Interviewer: The target is an O-methyltransferase from Neisseriales, possibly just one domain: MLTRELLARLQSLWQEGYQLDHATTLRHEKRLNITPDTGQLLYQLVRHQRGGDILEIGTSNGYSTLWMALALRDLPGRIVTLDVSPEKQVLAQQNLQAFAVQDRVQLECRDAEASGWPKPRTTART

The starting nanobody, numbered sequentially along its chain: QVQLVESGGGLVQPGRSLRLSCAASGYTVSSFAMAWYRQAPGKQRELVASINSLDVIAYADSVKGRFTISRDNGKNTVYLQMNSLKPEDTAVYYCNVLLSKYWGQGTQVTVSS

Modelled complex:
Amino acid sequence: MLTRELLARLQSLWQEGYQLDHATTLRHEKRLNITPDTGQLLYQLVRHQRGGDILEIGTSNGYSTLWMALALRDLPGRIVTLDVSPEKQVLAQQNLQAFAVQDRVQLECRDAEASGWPKPRTTART
Amino acid sequence: QVQLVESGGGLVQPGRSLRLSCAASGYTVSSFAMAWYRQAPGKQRELVASINSLDVIAYADSVKGRFTISRDNGKNTVYLQMNSLKPEDTAVYYCNVLLSKYWGQGTQVTVSS
């Protein structure tokens, strides 16, 4: 169940991303978070399908991940979420911890892959 | 206009402590994730500590147990308490609004016998 307190904390994170996105012209500095209405839709879709494993391409600060992880709290399933930025994933991990849903989420960072290391690639979606 | 001003750096012997301050103006430190980075000569800038807008803290492994990030919302200031300093901690330390272009000028920390 989403409490008023959880919804207020989600709104605060959305506002943070919104303010920073309007302070920059560079796309790679933007969080590009979904709207709160889209977050509620994702929550209801996960609830309607009764959980399940989810792959998310683009973690950013973890906002959309939070909506889905909160829907999974009493349902089976886990989220794997991918981003190329280790700093974004540090922030996303902190945000997931603030909502106590980090155990539902596997954060994957792909920056070593982009460096041209000689190892075979693991498949990821964007 | 956003400004971040670091202070508190200096030359200290190994094992001593320093507290860095980052005074912010033009925005509120409690509303955003805040970070400390450091850069040693010839090395890439690295994230040392961060505190998100919901007060969750993360540290680089190399400083866990020795460094503490905190903020004082009344003074609009973020701190980095650095205990048990080692020569490897020698660097310029920067305050940053995490994932933004807003950086302080840096403050030098030198740990040497």

Where does it sit?

Designer: On a mostly helical surface, including the target's Glu16, Leu20 and the stretch from Glu87 to Phe99, plus Arg31 in a loop. All structures and binding effects here are calculated, and only experiments could confirm them.

Interviewer: Swapped residues are always the nanobody's, and their contacts the target's. Take A33S with K101S. In CDR1, Ala33 touches Leu91 and hydrogen-bonds to Glu16 through its backbone; in CDR3, Lys101 grazes Glu29.

Designer: Predicted binding is reduced. Ser33 adds a hydrogen bond to Glu16 but leaves Leu91, and Ser101's backbone bonds to Glu29. The new bonds may not repay the cost of shedding water.

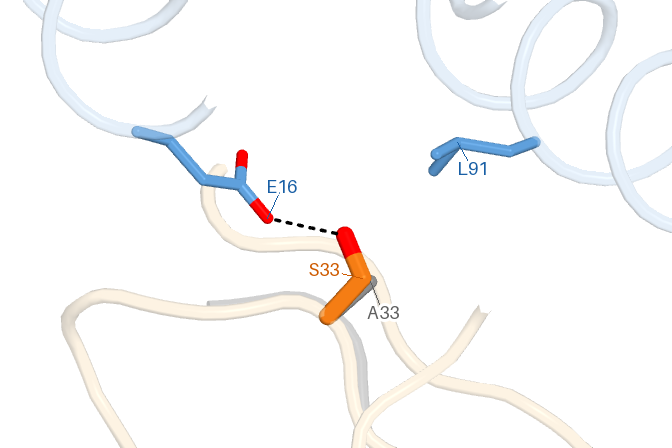
A33S near the target's Glu16 and Leu91, with the old side chain gray, the new one orange and target residues blue. Here and below, any dashes link polar atoms that lie close in one sampled model; some don't hold up in repeat predictions, and the text doesn't count them.

Interviewer: From the start again, A33I, S50Y and K101L? Ser50, in CDR2, hydrogen-bonds to Gln94.

Designer: The predicted effect is strongly negative, and no reliable pose emerges. Larger side chains at 33 and 50 may crowd the interface.

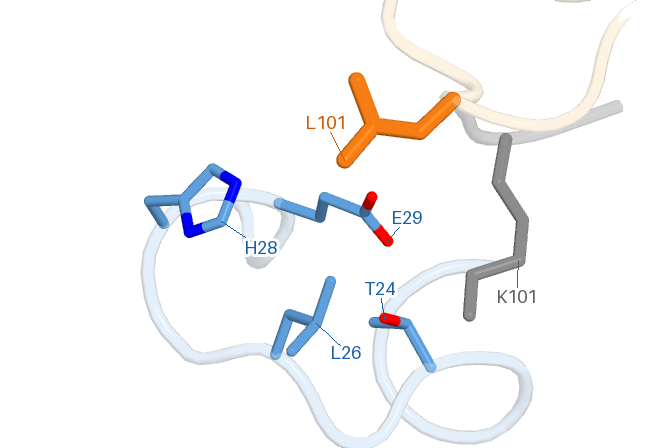
K101L overlaid on the earlier pose, near the target's Leu26 and Glu29.

Interviewer: V56L with Y102D? Val56 lies against Gln94, Gln97 and Ala98, and Tyr102 against Ala23.

Designer: Predicted binding is greatly reduced, with the placement uncertain. Leucine may fit poorly, or aspartate may be a poor partner for nonpolar Ala23.

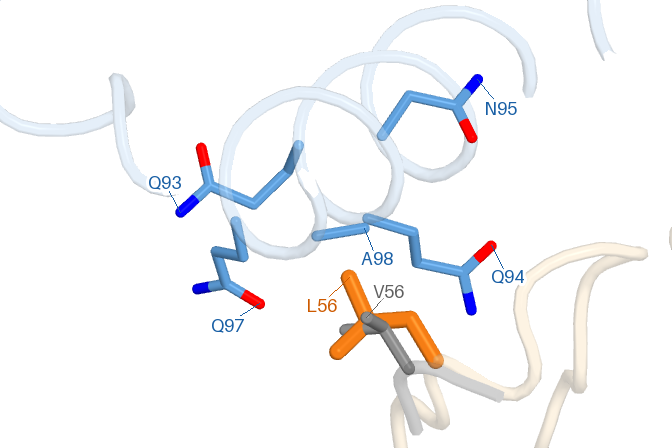
V56L beside the target's Gln94, Gln97 and Ala98.

Interviewer: M34Q with K101G? Met34 has no lasting contact, and Lys101 only brushes Glu29.

Designer: Predicted binding is improved, making this the working design. Gly101's backbone bonds to Glu29, Gln34 makes no steady contact, and the nanobody's Leu99 replaces Ala33 against the target's Leu91. Glycine may let the loop settle, but Ser101 makes that bond too, so it cannot explain everything.

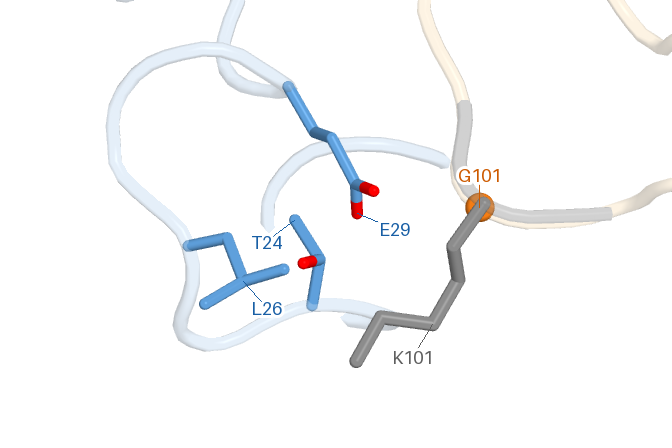
K101G near the target's Thr24, Leu26 and Glu29.

Interviewer: F32Y with L99A? Phe32 covers Glu16, Gln19 and Leu20; Leu99 contacts Arg31, Glu87, Lys88 and Leu91.

Designer: This round has a large negative predicted effect. Tyr32 loses Gln19, Ala99 no longer presses against Arg31 or Leu91, and Ala33's bond to Glu16 disappears. Thinner packing on both patches is a plausible cause.

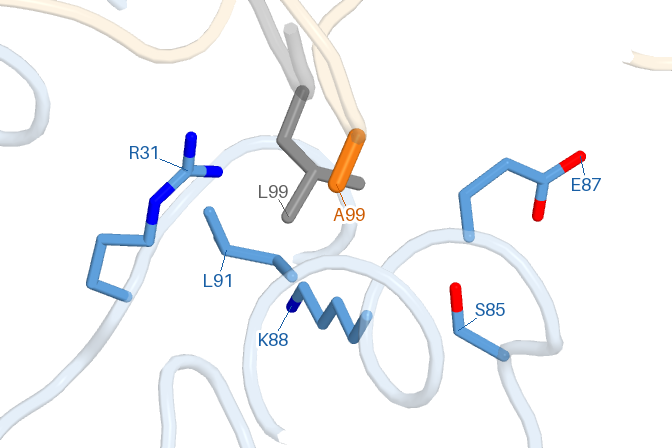
L99A among the target's Arg31, Glu87, Lys88 and Leu91.

Interviewer: V56A alone, where valine spans Gln94, Gln97 and Ala98?

Designer: Predicted binding is sharply reduced. Alanine keeps only Gln94, and the nanobody's Asn52 loses its bond to that residue's backbone. Valine's branches probably fill space against the helix and steady CDR2.

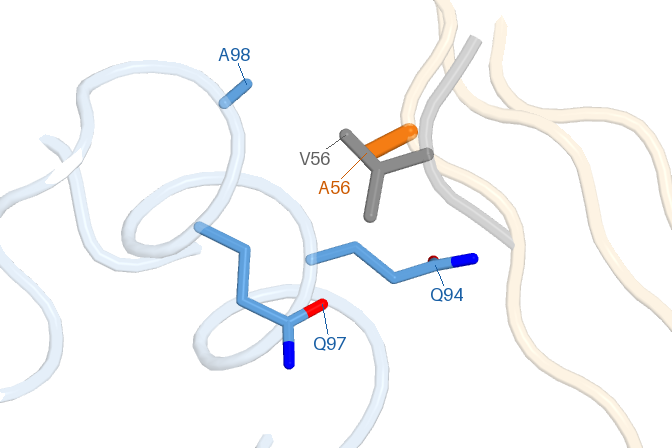
V56A facing the target's Gln94, Gln97 and Ala98.

Interviewer: L98V with L99G? Both leucines touch Leu91 and make backbone bonds to Arg31.

Designer: The predicted effect is heavily negative, with no dependable pose. Shrinking both probably strips away CDR3's hydrophobic grip.

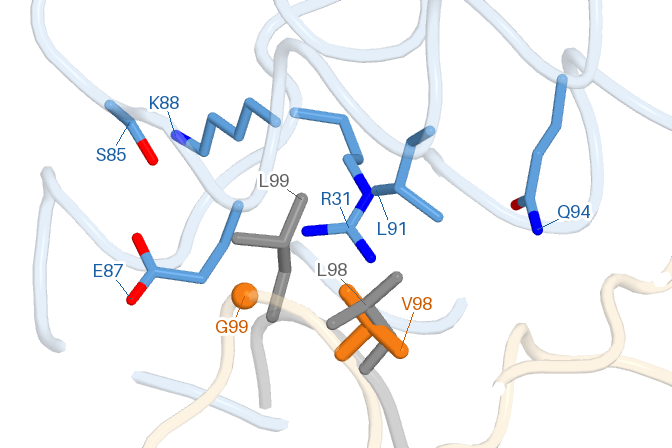
L98V and L99G near the target's Arg31, Glu87 and Leu91.

Interviewer: S31R with S50K? The nanobody's Ser31 skims Glu16, while Ser50 bonds to Gln94.

Designer: Again, predicted binding is greatly reduced and the pose unresolved. Both rounds enlarging Ser50 end this way, suggesting limited room, though neither isolates that swap.

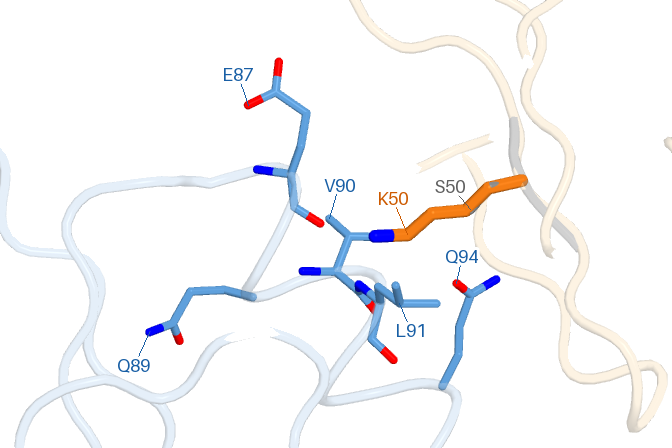
S50K overlaid on the earlier pose, near the target's Val90, Leu91 and Gln94.

Interviewer: N52S, I57M and Y102R? Asn52 hydrogen-bonds to Gln94 and Asn95, Ile57 grazes Gln94, and Tyr102 rests on Ala23.

Designer: Predicted binding is essentially unchanged, so the working design stays. Ser52 touches Gln94 without those bonds, Met57 remains peripheral, and Arg102 bonds to Ala23's backbone. Leu99 also loses Arg31 and Leu91. Either these losses are cheap or something offsets them.

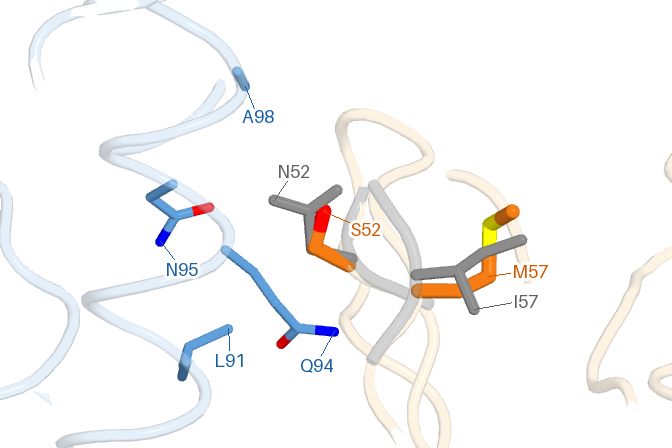
N52S and I57M near the target's Gln94 and Asn95.

Interviewer: L54F? This CDR2 leucine sits against Leu13, Ala98 and Phe99.

Designer: The predicted effect is positive, and Phe54 joins the working design. It keeps those partners and reaches Arg9. The broader ring probably covers this hydrophobic patch more fully.

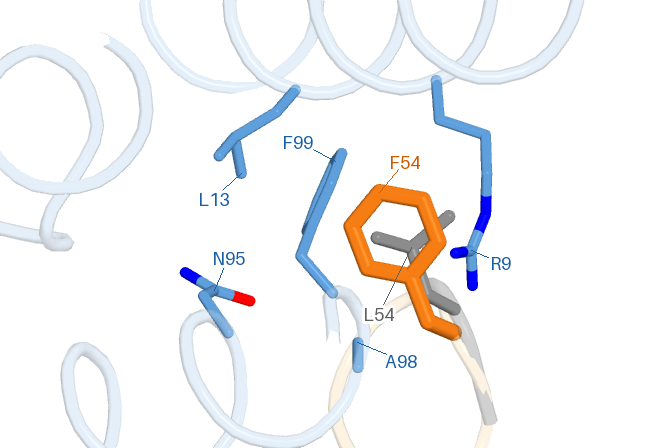
L54F among the target's Arg9, Leu13, Ala98 and Phe99.

Interviewer: S53N, where serine hydrogen-bonds to Glu16?

Designer: That reduces predicted binding. Asn53 only skirts Ser12, Leu13 and Glu16. Although polar, it seems to have the wrong geometry to keep the bond.

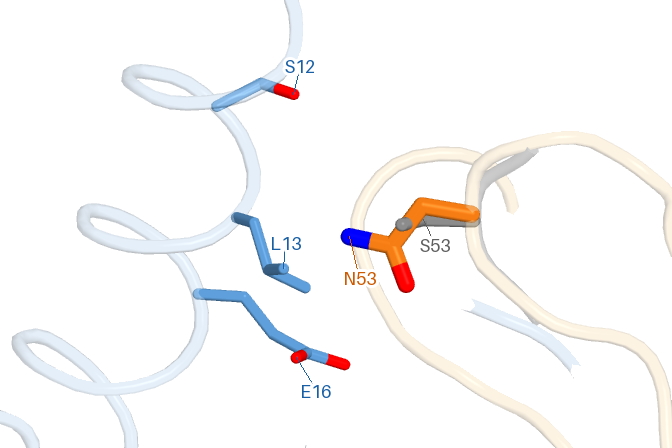
S53N beside the target's Ser12, Leu13 and Glu16.

Interviewer: F32N, replacing the ring over Glu16, Gln19 and Leu20?

Designer: The predicted effect is negative. Asn32 hardly reaches Glu16 or Leu20, suggesting that a small polar group cannot replace the ring's nonpolar surface.

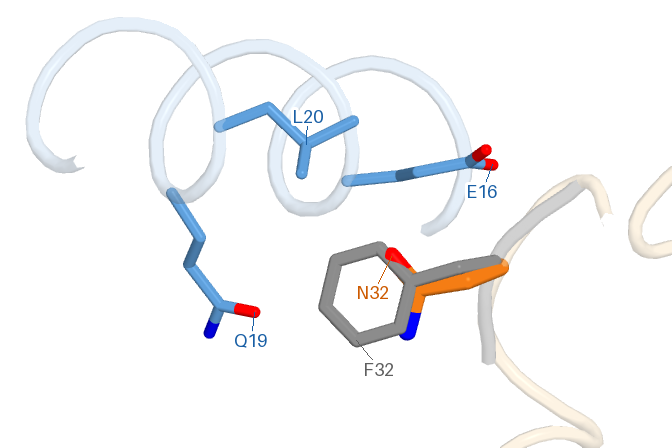
F32N near the target's Glu16, Gln19 and Leu20.

Interviewer: S53R, D55G and L98F? Ser53 bonds to Glu16, Asp55 has no stable contact, and Leu98 meets Arg31 and Leu91.

Designer: Together they improve predicted binding and enter the working design. Arg53 forms a salt bridge with Glu16, bonds to Ser12 and leans on Leu13. Phe98 extends to Glu87 and Val90, while Gly55 stays clear. Charge pairing, wider packing or a freer turn could each contribute.

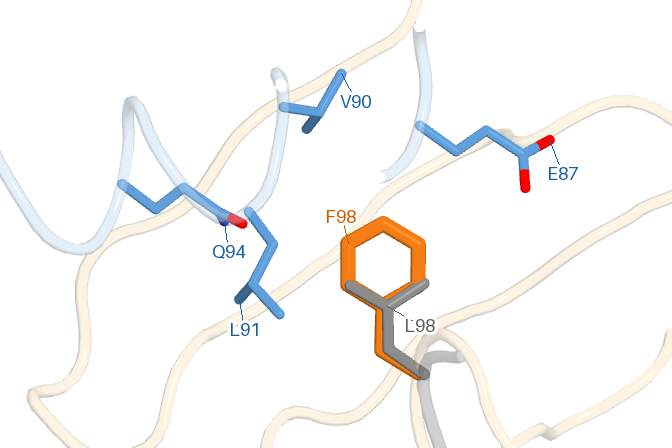
L98F against the target's Glu87, Val90 and Leu91.

Interviewer: N52Y with V56N? Both current residues grip Gln94, with Asn52 also reaching Asn95, and Val56 covering Gln97 and Ala98.

Designer: Predicted binding is much reduced. Tyr52 trades hydrogen bonds for contact with Leu91, and Asn56 bonds to Gln94 but gives up valine's packing. Framework residues Tyr37 and Leu47 lose the target's Glu87 and Val90, so the nanobody may shift.

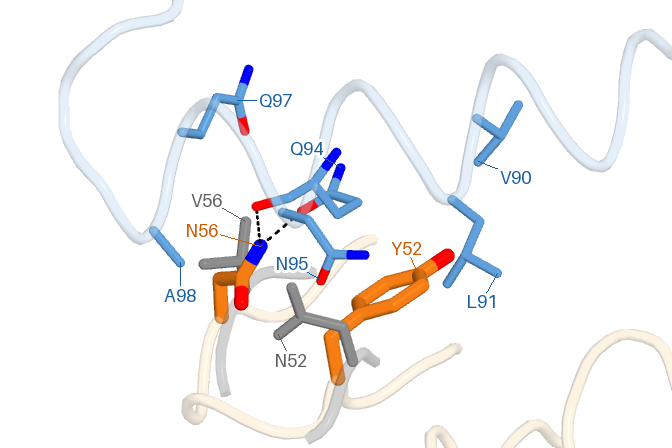
N52Y and V56N near the target's Leu91, Gln94 and Ala98.

Interviewer: R53S with I57T? Arg53 holds that salt bridge, and Ile57 just brushes Gln94.

Designer: Predicted binding is about the same, and neither is kept. Ser53 bonds to Glu16 again, and Thr57 stays marginal. The salt bridge looks dispensable, which points toward Phe98 or Gly55 for the earlier gain.

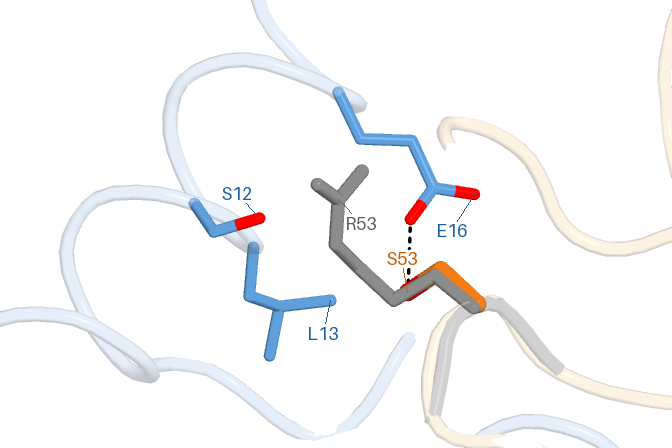
R53S beside the target's Ser12, Leu13 and Glu16.

Interviewer: I57R alone, at that glancing contact with Gln94?

Designer: It leaves predicted binding effectively unchanged and is not adopted. Arginine scarcely meets Gln94 either, so this side chain probably faces solvent.

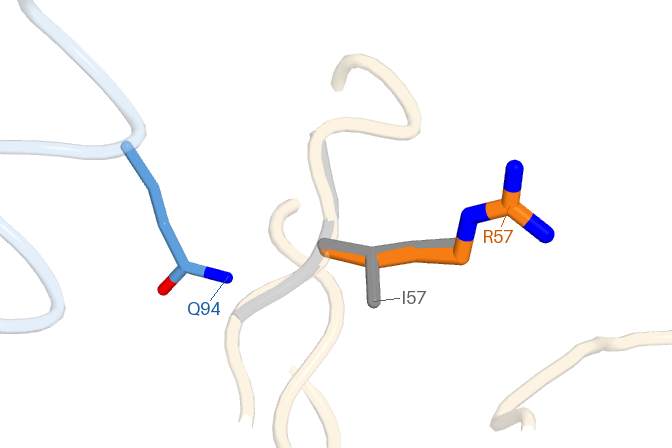
I57R near the target's Gln94.

Interviewer: N52G with L99P? Asn52 bonds to Gln94 and Asn95; Leu99 lies against Glu87, Lys88 and Leu91.

Designer: The predicted effect is strongly negative. Gly52 nearly lets go of Gln94, Pro99 shifts its packing from Lys88 to Arg31, and Arg53's salt bridge disappears. Glycine may loosen CDR2 while proline constrains CDR3.

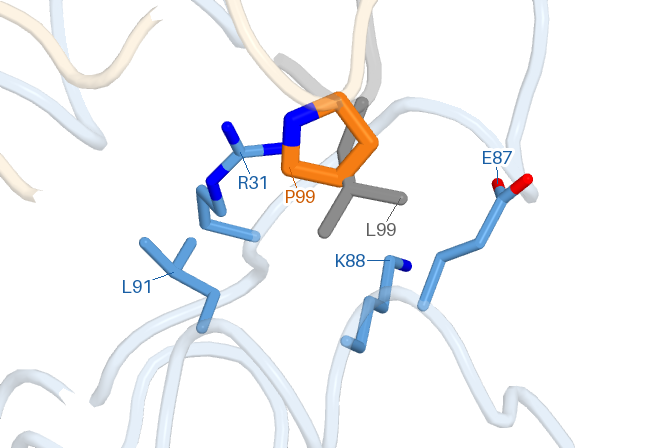
L99P among the target's Arg31, Glu87, Lys88 and Leu91.

Interviewer: Which design comes out best?

Designer: The one carrying M34Q, S53R, L54F, D55G, L98F and K101G. Its predicted binding is greatly improved over the start, and its modelled interface is confident.

Its sequence: QVQLVESGGGLVQPGRSLRLSCAASGYTVSSFAQAWYRQAPGKQRELVASINRFGVIAYADSVKGRFTISRDNGKNTVYLQMNSLKPEDTAVYYCNVFLSGYWGQGTQVTVSS

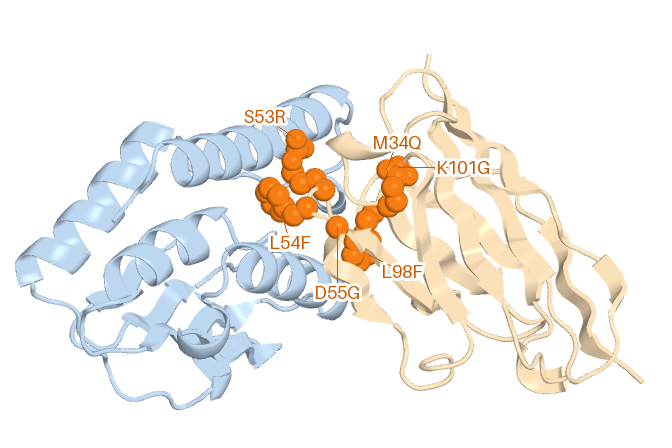
The final complex, with the target pale blue, the nanobody pale orange and changed side chains as orange spheres.

Interviewer: What does this target want from a binder?

Designer: The predictions favor nonpolar cover around a few polar anchors. Single swaps support the nanobody's Phe54 on the target's Leu13 and Phe99, Val56 against Gln97 and Ala98, and Phe32 over Leu20. Position 53 needs a partner for Glu16, with serine or arginine serving.

Combined swaps suggest large hydrophobic residues at 98 and 99 around the target's Leu91, a small Ser50 and either asparagine or serine at 52 beside Gln94, and glycine at 101. Position 57 is tolerant. Avoid shrinking 56 or 99, enlarging 50, or trading snug packing for an extra hydrogen bond.